# Substitutions in a minibinder against phosphoglycerate mutase

The starting design is a 64-residue minibinder modelled against phosphoglycerate mutase from the Parcubacteria group. Its first strand pairs with a strand near the target's C-terminus. All structures and binding outcomes here come from prediction rather than experiment.

Target: MKDSGNTFFLLRHGQTDFNVRGLIAALIEESSNNPPHLNEVGENQARDAAESLANESIDFIYSSPFKRTVQTASIVSERVGIETKVDNRLREVEAGTLAGWTIADWEKYFEGKNTLTEGPPGGESLNDVRERAAEFLNDVNSRHKGKNILVVSHGDTLWMMQSILLGIEGEAILKTPYIENGEIKKFVVRAL

Starting design: MSKRGWQDVIIFRNDDFNINIIIEEEDGKARATVRIVDEEGIREISFDLDEEELEELERLLDAL

Modelled complex:
Amino acid sequence: MKDSGNTFFLLRHGQTDFNVRGLIAALIEESSNNPPHLNEVGENQARDAAESLANESIDFIYSSPFKRTVQTASIVSERVGIETKVDNRLREVEAGTLAGWTIADWEKYFEGKNTLTEGPPGGESLNDVRERAAEFLNDVNSRHKGKNILVVSHGDTLWMMQSILLGIEGEAILKTPYIENGEIKKFVVRAL
Amino acid sequence: MSKRGWQDVIIFRNDDFNINIIIEEEDGKARATVRIVDEEGIREISFDLDEEELEELERLLDAL
Repeated sequence: MKDSGNTFFLLRHGQTDFNVRGLIAALIEESSNNPPHLNEVGENQARDAAESLANESIDFIYSSPFKRTVQTASIVSERVGIETKVDNRLREVEAGTLAGWTIADWEKYFEGKNTLTEGPPGGESLNDVRERAAEFLNDVNSRHKGKNILVVSHGDTLWMMQSILLGIEGEAILKTPYIENGEIKKFVVRAL
Repeated sequence: MSKRGWQDVIIFRNDDFNINIIIEEEDGKARATVRIVDEEGIREISFDLDEEELEELERLLDAL
């Protein structure tokens, strides 16, 4: 990734009822009449995040197109006065045939498998997610220099994006900390 | 300085290596981790900072 002096704020969308129930929310649920959306805790998390970001001089906001991320980004947009730009590369990992499974059953399915290289049938591996996260970061770094950039996205996508920002590759990626609902992580990138 | 309770990561890199400086604040104390990522792998050292040491570190990092 080429360094452009940008600061990245990574924000995972606020809590939804799918998070509370330990359910995998995939693209198919997003197509429903009532896609996963922020619950009251999630709305409060987004408001707290917006307040924390108010003094960070955010220049650009990018969001996944999913309802829960757009809701989170909109709450921040209203507080900081910056329009949200939707980017499909920020969507969550495609779960394929595991859509709607519990996280526990997901973990059982992947027991003994390498999630970086193996995805569910009809879905994405974590390396697939990492590849599109890298494309997003390269594009943003080509268009912006020395800017404060908020990225509103999902657990696996931000986990892979974090690994790119840290410069961590291979199986060491899976040992980096995961991001929680409503959590912000700030990455200041400086050339030496 | 800011007491937001989130992790700040400062990343310094060139063609030869990548350095992450991770600052975490908890209960009025900070813990810094310096991580070097290069072709030999990942190496880290962590140490605690008091408030004065943290302010000095942040000032020095801002000067870079």

Backbone hydrogen bonds join binder Gln7, Val9, Ile11 and Arg13 to target Lys186, Val188, Arg190 and Leu192. Binder Trp6 sits in the preceding loop, while the second strand reaches target Leu166. The best design so far, the incumbent, is each round's parent and comparison.

## Round 1: Q7V

Binder Gln7 touches target Lys186 through a backbone hydrogen bond. Valine here is predicted to bind better and is carried forward. It keeps that bond, adds another to target Ile184 and packs against Lys185. Beta-branched residues favor strands, which may help extend the pairing.

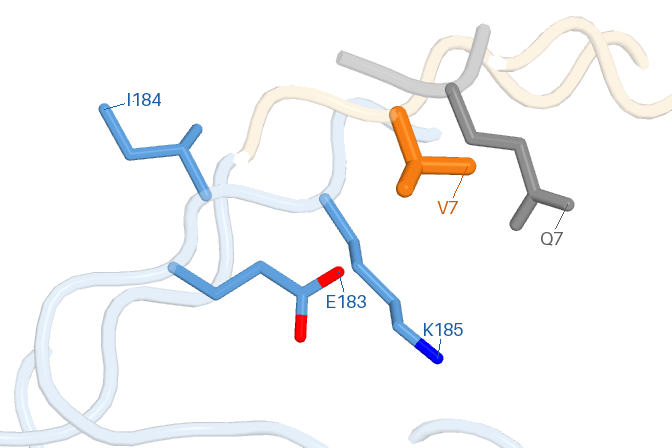
Q7V beside target Ile184 and Lys185, with the old side chain gray, the new one orange and target residues blue. Each close-up shows one of several predicted models, with close polar atoms joined by dashes; the text goes by what most predictions agree on, which may be fewer bonds.

## Round 2: R13L

Binder Arg13 hydrogen-bonds to the backbone of target Leu165 and pairs with Arg190 and Leu192. The substitution is expected to hurt and is dropped. Leucine preserves the pairing and touches target Val189, but its side chain cannot donate a hydrogen bond, a possible reason for the loss.

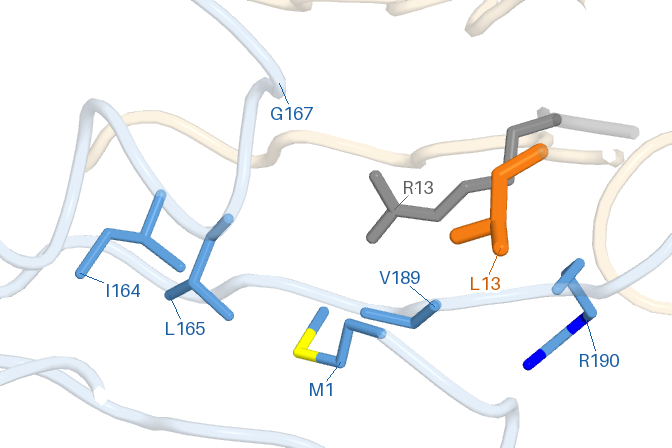
R13L near target Leu165, Val189 and Arg190.

## Round 3: F12Y/N14I/N20S/R35E

Binder Phe12 rests on target Arg190 and Leu192, Asn14 grazes Leu192, Asn20 packs against Leu166 and hydrogen-bonds to its backbone, and Arg35 contacts Ile168. Together, the substitutions are predicted to be strongly deleterious, so the incumbent stays. No reliable binding arrangement emerges, and the damage cannot be assigned to one change.

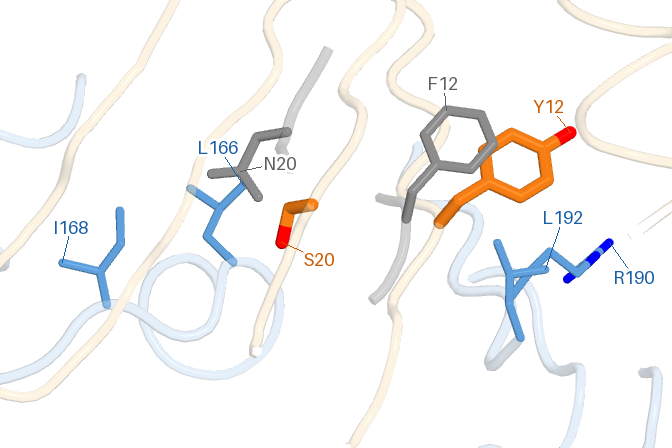
F12Y and N20S with target Leu166, Ile168, Arg190 and Leu192.

## Round 4: S2K/W6Y/N18F/R35Q

Binder Ser2 has no stable contact, while Trp6 lies against target Phe9, Ser52, Leu53, Glu56, Ile184 and Lys186. Binder Asn18 hydrogen-bonds to the backbone of target Leu166, and Arg35 touches Ile168. This set is predicted to strengthen binding, and all four substitutions are kept.

Binder Tyr6 retains its neighbors and adds a hydrogen bond to the backbone of target Ser52. Binder Phe18 trades a polar contact for packing against target Leu166 and Gly167. Gln35 only brushes target Ile168, and Lys2 remains free. Nonpolar burial by Phe18 is a plausible contributor, though untested alone.

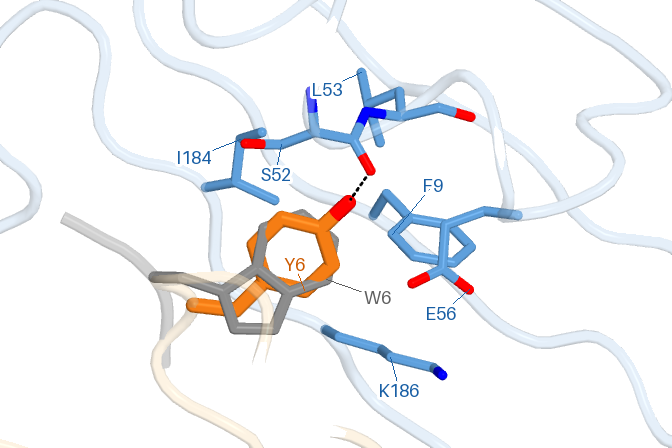
W6Y among target Phe9, Ser52, Leu53, Glu56, Ile184 and Lys186.

## Round 5: V7I

Binder Val7 pairs with target Ile184 and Lys186 and leans on Lys185. Isoleucine is predicted to be neutral, so valine stays. The same contacts form at this position, suggesting that either beta-branched side chain serves and the extra carbon adds little.

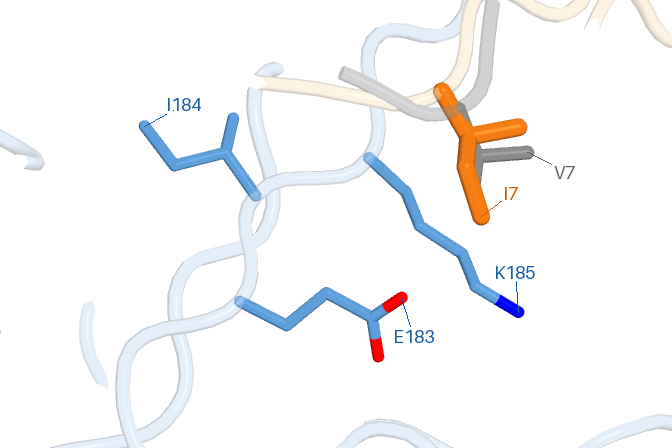
V7I beside target Ile184 and Lys185.

## Round 6: Y6W

Binder Tyr6 covers the target patch around Ser52 and Ile184, hydrogen-bonding to the Ser52 backbone. Restoring tryptophan leaves predicted binding about the same, and tyrosine remains. Trp6 packs against target Ser52, Leu53, Glu56 and Ile184 without that bond. The gain in round 4 therefore probably owes little to W6Y.

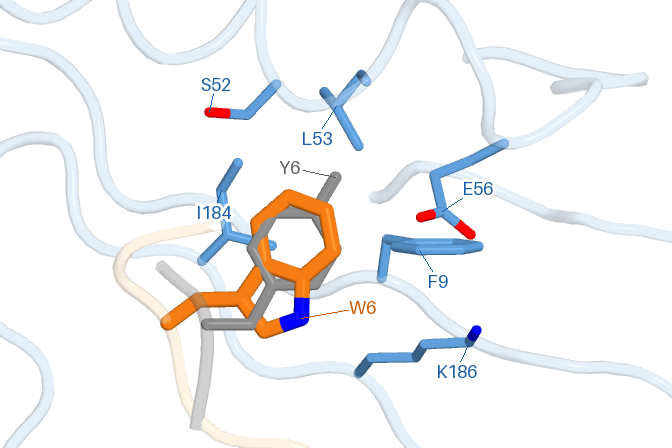
Y6W near target Ser52, Leu53, Glu56 and Ile184.

## Round 7: Y6V

The ring of binder Tyr6 reaches from target Phe9 and Leu53 across to Ile184 and Lys186. Valine is expected neither to help nor to hurt, and is not adopted. It touches only target Ile184, so the ring's broad contact apparently contributes little overall.

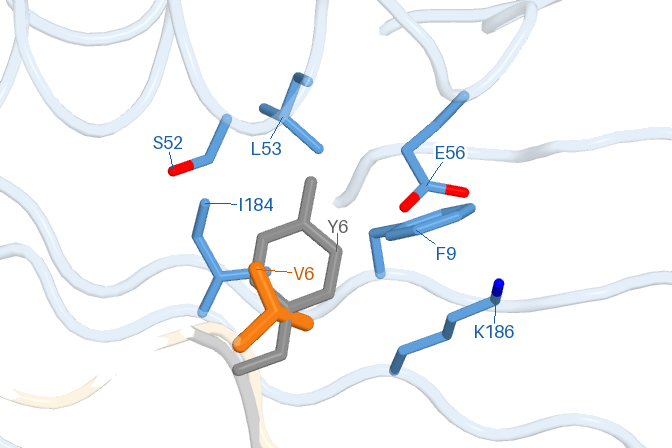
Y6V with target Phe9, Ser52, Ile184 and Lys186.

## Round 8: R13L

In this incumbent, binder Arg13 hydrogen-bonds to the backbone of target Met1, packs against Val189 and pairs with Arg190 and Leu192. Leucine is predicted to bind far worse and is rejected. The variant has no dependable placement on the target. As in round 2, leucine may offer too little to replace arginine's reach and hydrogen bonding, though the larger penalty is unexplained.

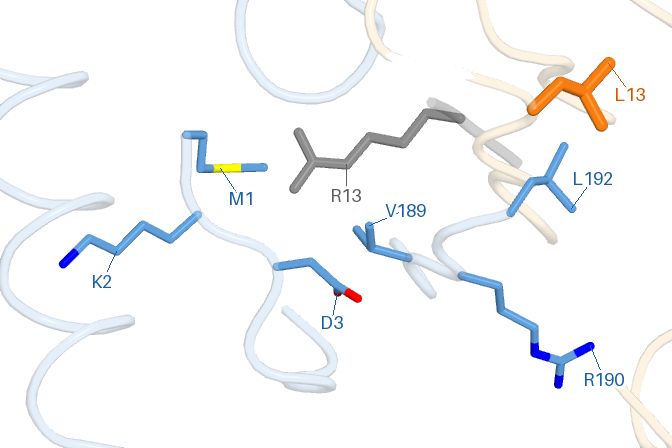
R13L, laid onto the earlier design's pose, near target Met1, Val189 and Arg190.

## Round 9: D8R

Binder Asp8 makes only glancing contact with target Lys186. Arginine is predicted to be beneficial and joins the incumbent. It packs against that lysine, although binder Arg4 and Tyr6 lose their hydrogen bonds to target Ser52. Charge pairing cannot explain a gain between two positive residues. More likely their long aliphatic segments lie together, and arginine suits a strand better than aspartate does.

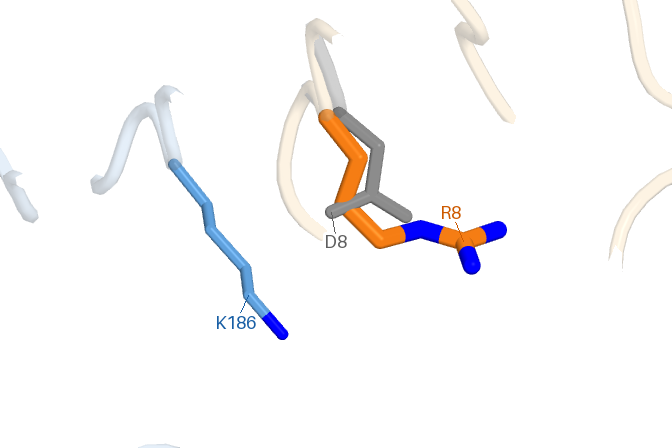
D8R beside target Lys186.

## Round 10: Y6T

Binder Tyr6 now contacts target Ser52, Ile184 and Lys186 and hydrogen-bonds to Glu56. With threonine, predicted binding is essentially unchanged, so the incumbent stands. Thr6 touches target Ile184 and Lys185. Every residue tried here reaches Ile184, and the more distant contacts appear optional.

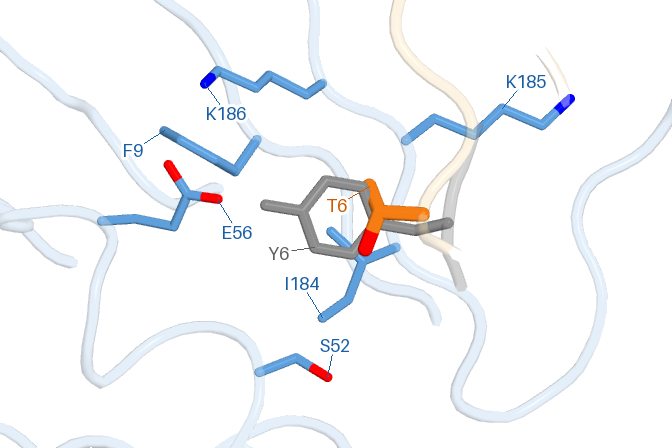
Y6T near target Glu56, Ile184 and Lys185.

## Round 11: R13F

Binder Arg13 hydrogen-bonds to the backbones of target Met1 and Lys2 while pairing with Arg190 and Leu192. Phenylalanine is predicted to be neutral, and arginine is retained. The pairing survives, and the ring lies against target Met1, Asp3, Val189, Arg190 and Ala191. A side-chain hydrogen bond is thus dispensable: broad packing may compensate where leucine's smaller contact does not.

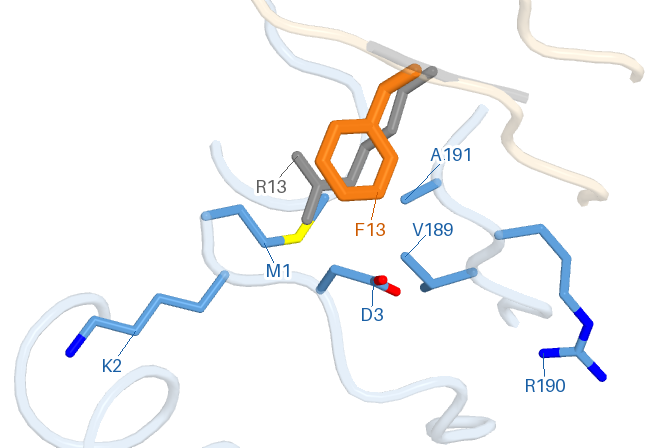
R13F among target Met1, Asp3, Val189, Arg190 and Ala191.

## Round 12: R13W/V37G

Binder Arg13 links the target's N-terminus with its Arg190 and Leu192, and binder Val37 rests on target Ile168. The pair is expected to hurt greatly and is discarded. No trustworthy complex is obtained. Tryptophan could be too bulky, or glycine could remove packing and loosen the binder's third strand; this round cannot separate the two.

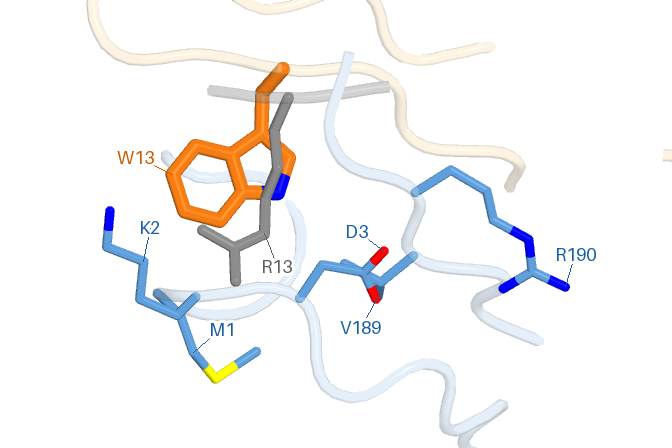
R13W near target Met1, Lys2, Val189 and Arg190.

## Round 13: N20R

Binder Asn20 nestles against target Leu166 and hydrogen-bonds to its backbone. Arginine is predicted to weaken binding sharply, so asparagine stays. The variant cannot be placed with confidence. A short amide probably fits this backbone site in a way that a long, charged side chain cannot.

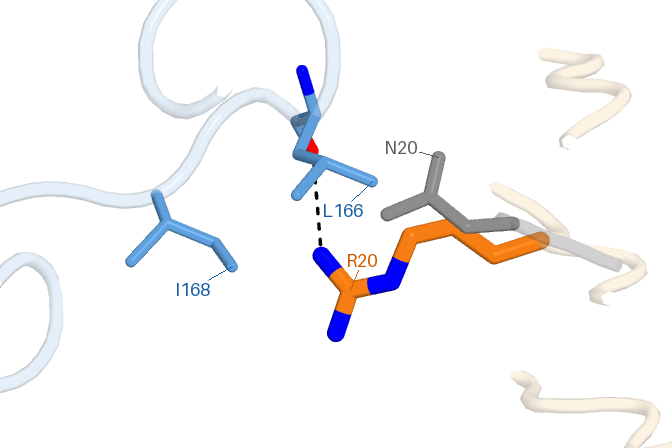
N20R beside target Leu166 and Ile168.

## Round 14: I10Y/A32V

Binder Ile10 skims target Val188 and Arg190, while binder Ala32 has no consistent target contact. The variant is predicted to bind better and becomes the incumbent. Tyr10 packs against target Val188, and Val32 still makes no steady contact. The ring may cover more nonpolar surface, or valine may stabilize the binder's third strand, so neither takes sole credit.

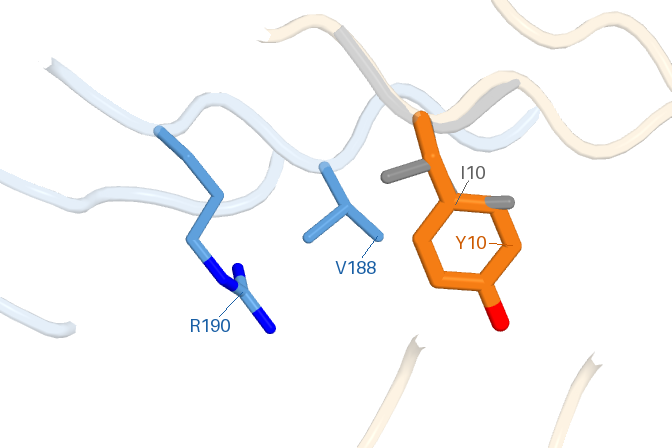
I10Y with target Val188 and Arg190.

## Round 15: G5N/I11V

Binder Gly5 has no lasting contact. Binder Ile11 packs against target Leu165, Phe187 and Val189 and pairs with Val188 and Arg190. The combination is predicted to be neutral and is set aside. Val11 keeps the pairing but packs only against target Val189, while binder Asn5 and Val7 gain backbone bonds to target Ile184. Longer pairing may offset reduced packing, or both effects may be small.

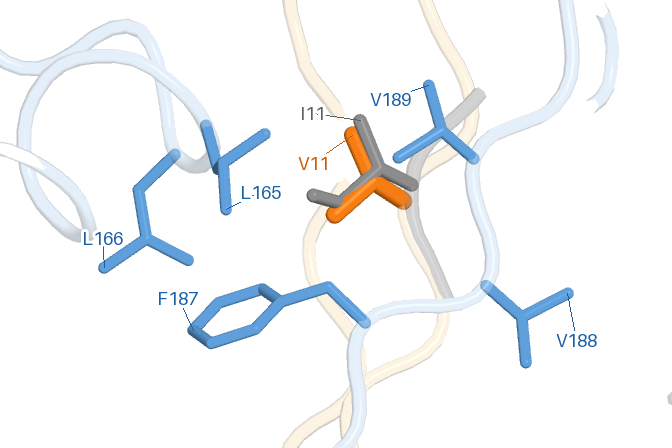
I11V near target Leu165, Phe187 and Val189.

## Round 16: F12W/N20L/V37T/L64Y

Binder Phe12 lies on target Arg190 and Leu192, and Asn20 holds the Leu166 backbone. Binder Val37 lightly touches target Leu166, Gly167 and Ile168, and Leu64 has a backbone hydrogen bond to target Arg190. These substitutions are predicted to be severely deleterious, and the incumbent remains.

Trp12 and Tyr64 preserve their contacts, but Leu20 loses the hydrogen bond and scarcely reaches target Leu166, and Thr37 has no stable contact. Binder Ile11 also shifts from target Leu165 and Phe187 toward Leu166. Losing Asn20 is a likely contributor, given round 13, but is not isolated here.

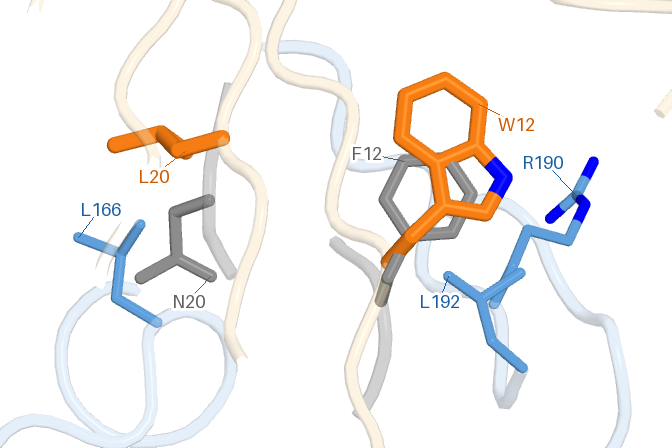
F12W and N20L with target Leu166, Arg190 and Leu192.

## The resulting design

The best design comes from round 14 and carries S2K/W6Y/Q7V/D8R/I10Y/N18F/A32V/R35Q. It is predicted to bind far better than the starting design, with a confidently modelled interface.

Final sequence: MKKRGYVRVYIFRNDDFFINIIIEEEDGKARVTVQIVDEEGIREISFDLDEEELEELERLLDAL

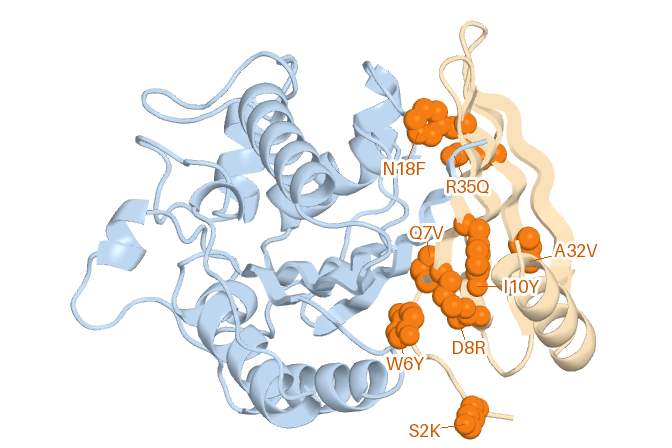
The final complex, with the target pale blue, the binder pale orange and side chains that differ from the start as orange spheres.

## What this target wants from a binder

The predictions favor a strand paired along target Lys186 to Leu192 through binder positions 7, 9, 11 and 13. Position 7 suits valine or isoleucine, and position 8 prefers arginine to aspartate beside target Lys186. Tyr10 over target Val188 belongs to a favorable pair of substitutions. Binder Val9, Ile11 and Phe12 supply further packing along the target strand, although their individual importance is untested.

Around target Leu166, the predictions favor keeping binder Asn20, since every variant replacing it fares far worse. Binder Phe18 packs nearby, with support only as part of a group. Position 13 accepts arginine or phenylalanine, whereas position 6 tolerates large and small side chains alike. Avoid leucine at 13 and arginine at 20, and treat the combinations that replace binder Phe12 or Val37 with caution.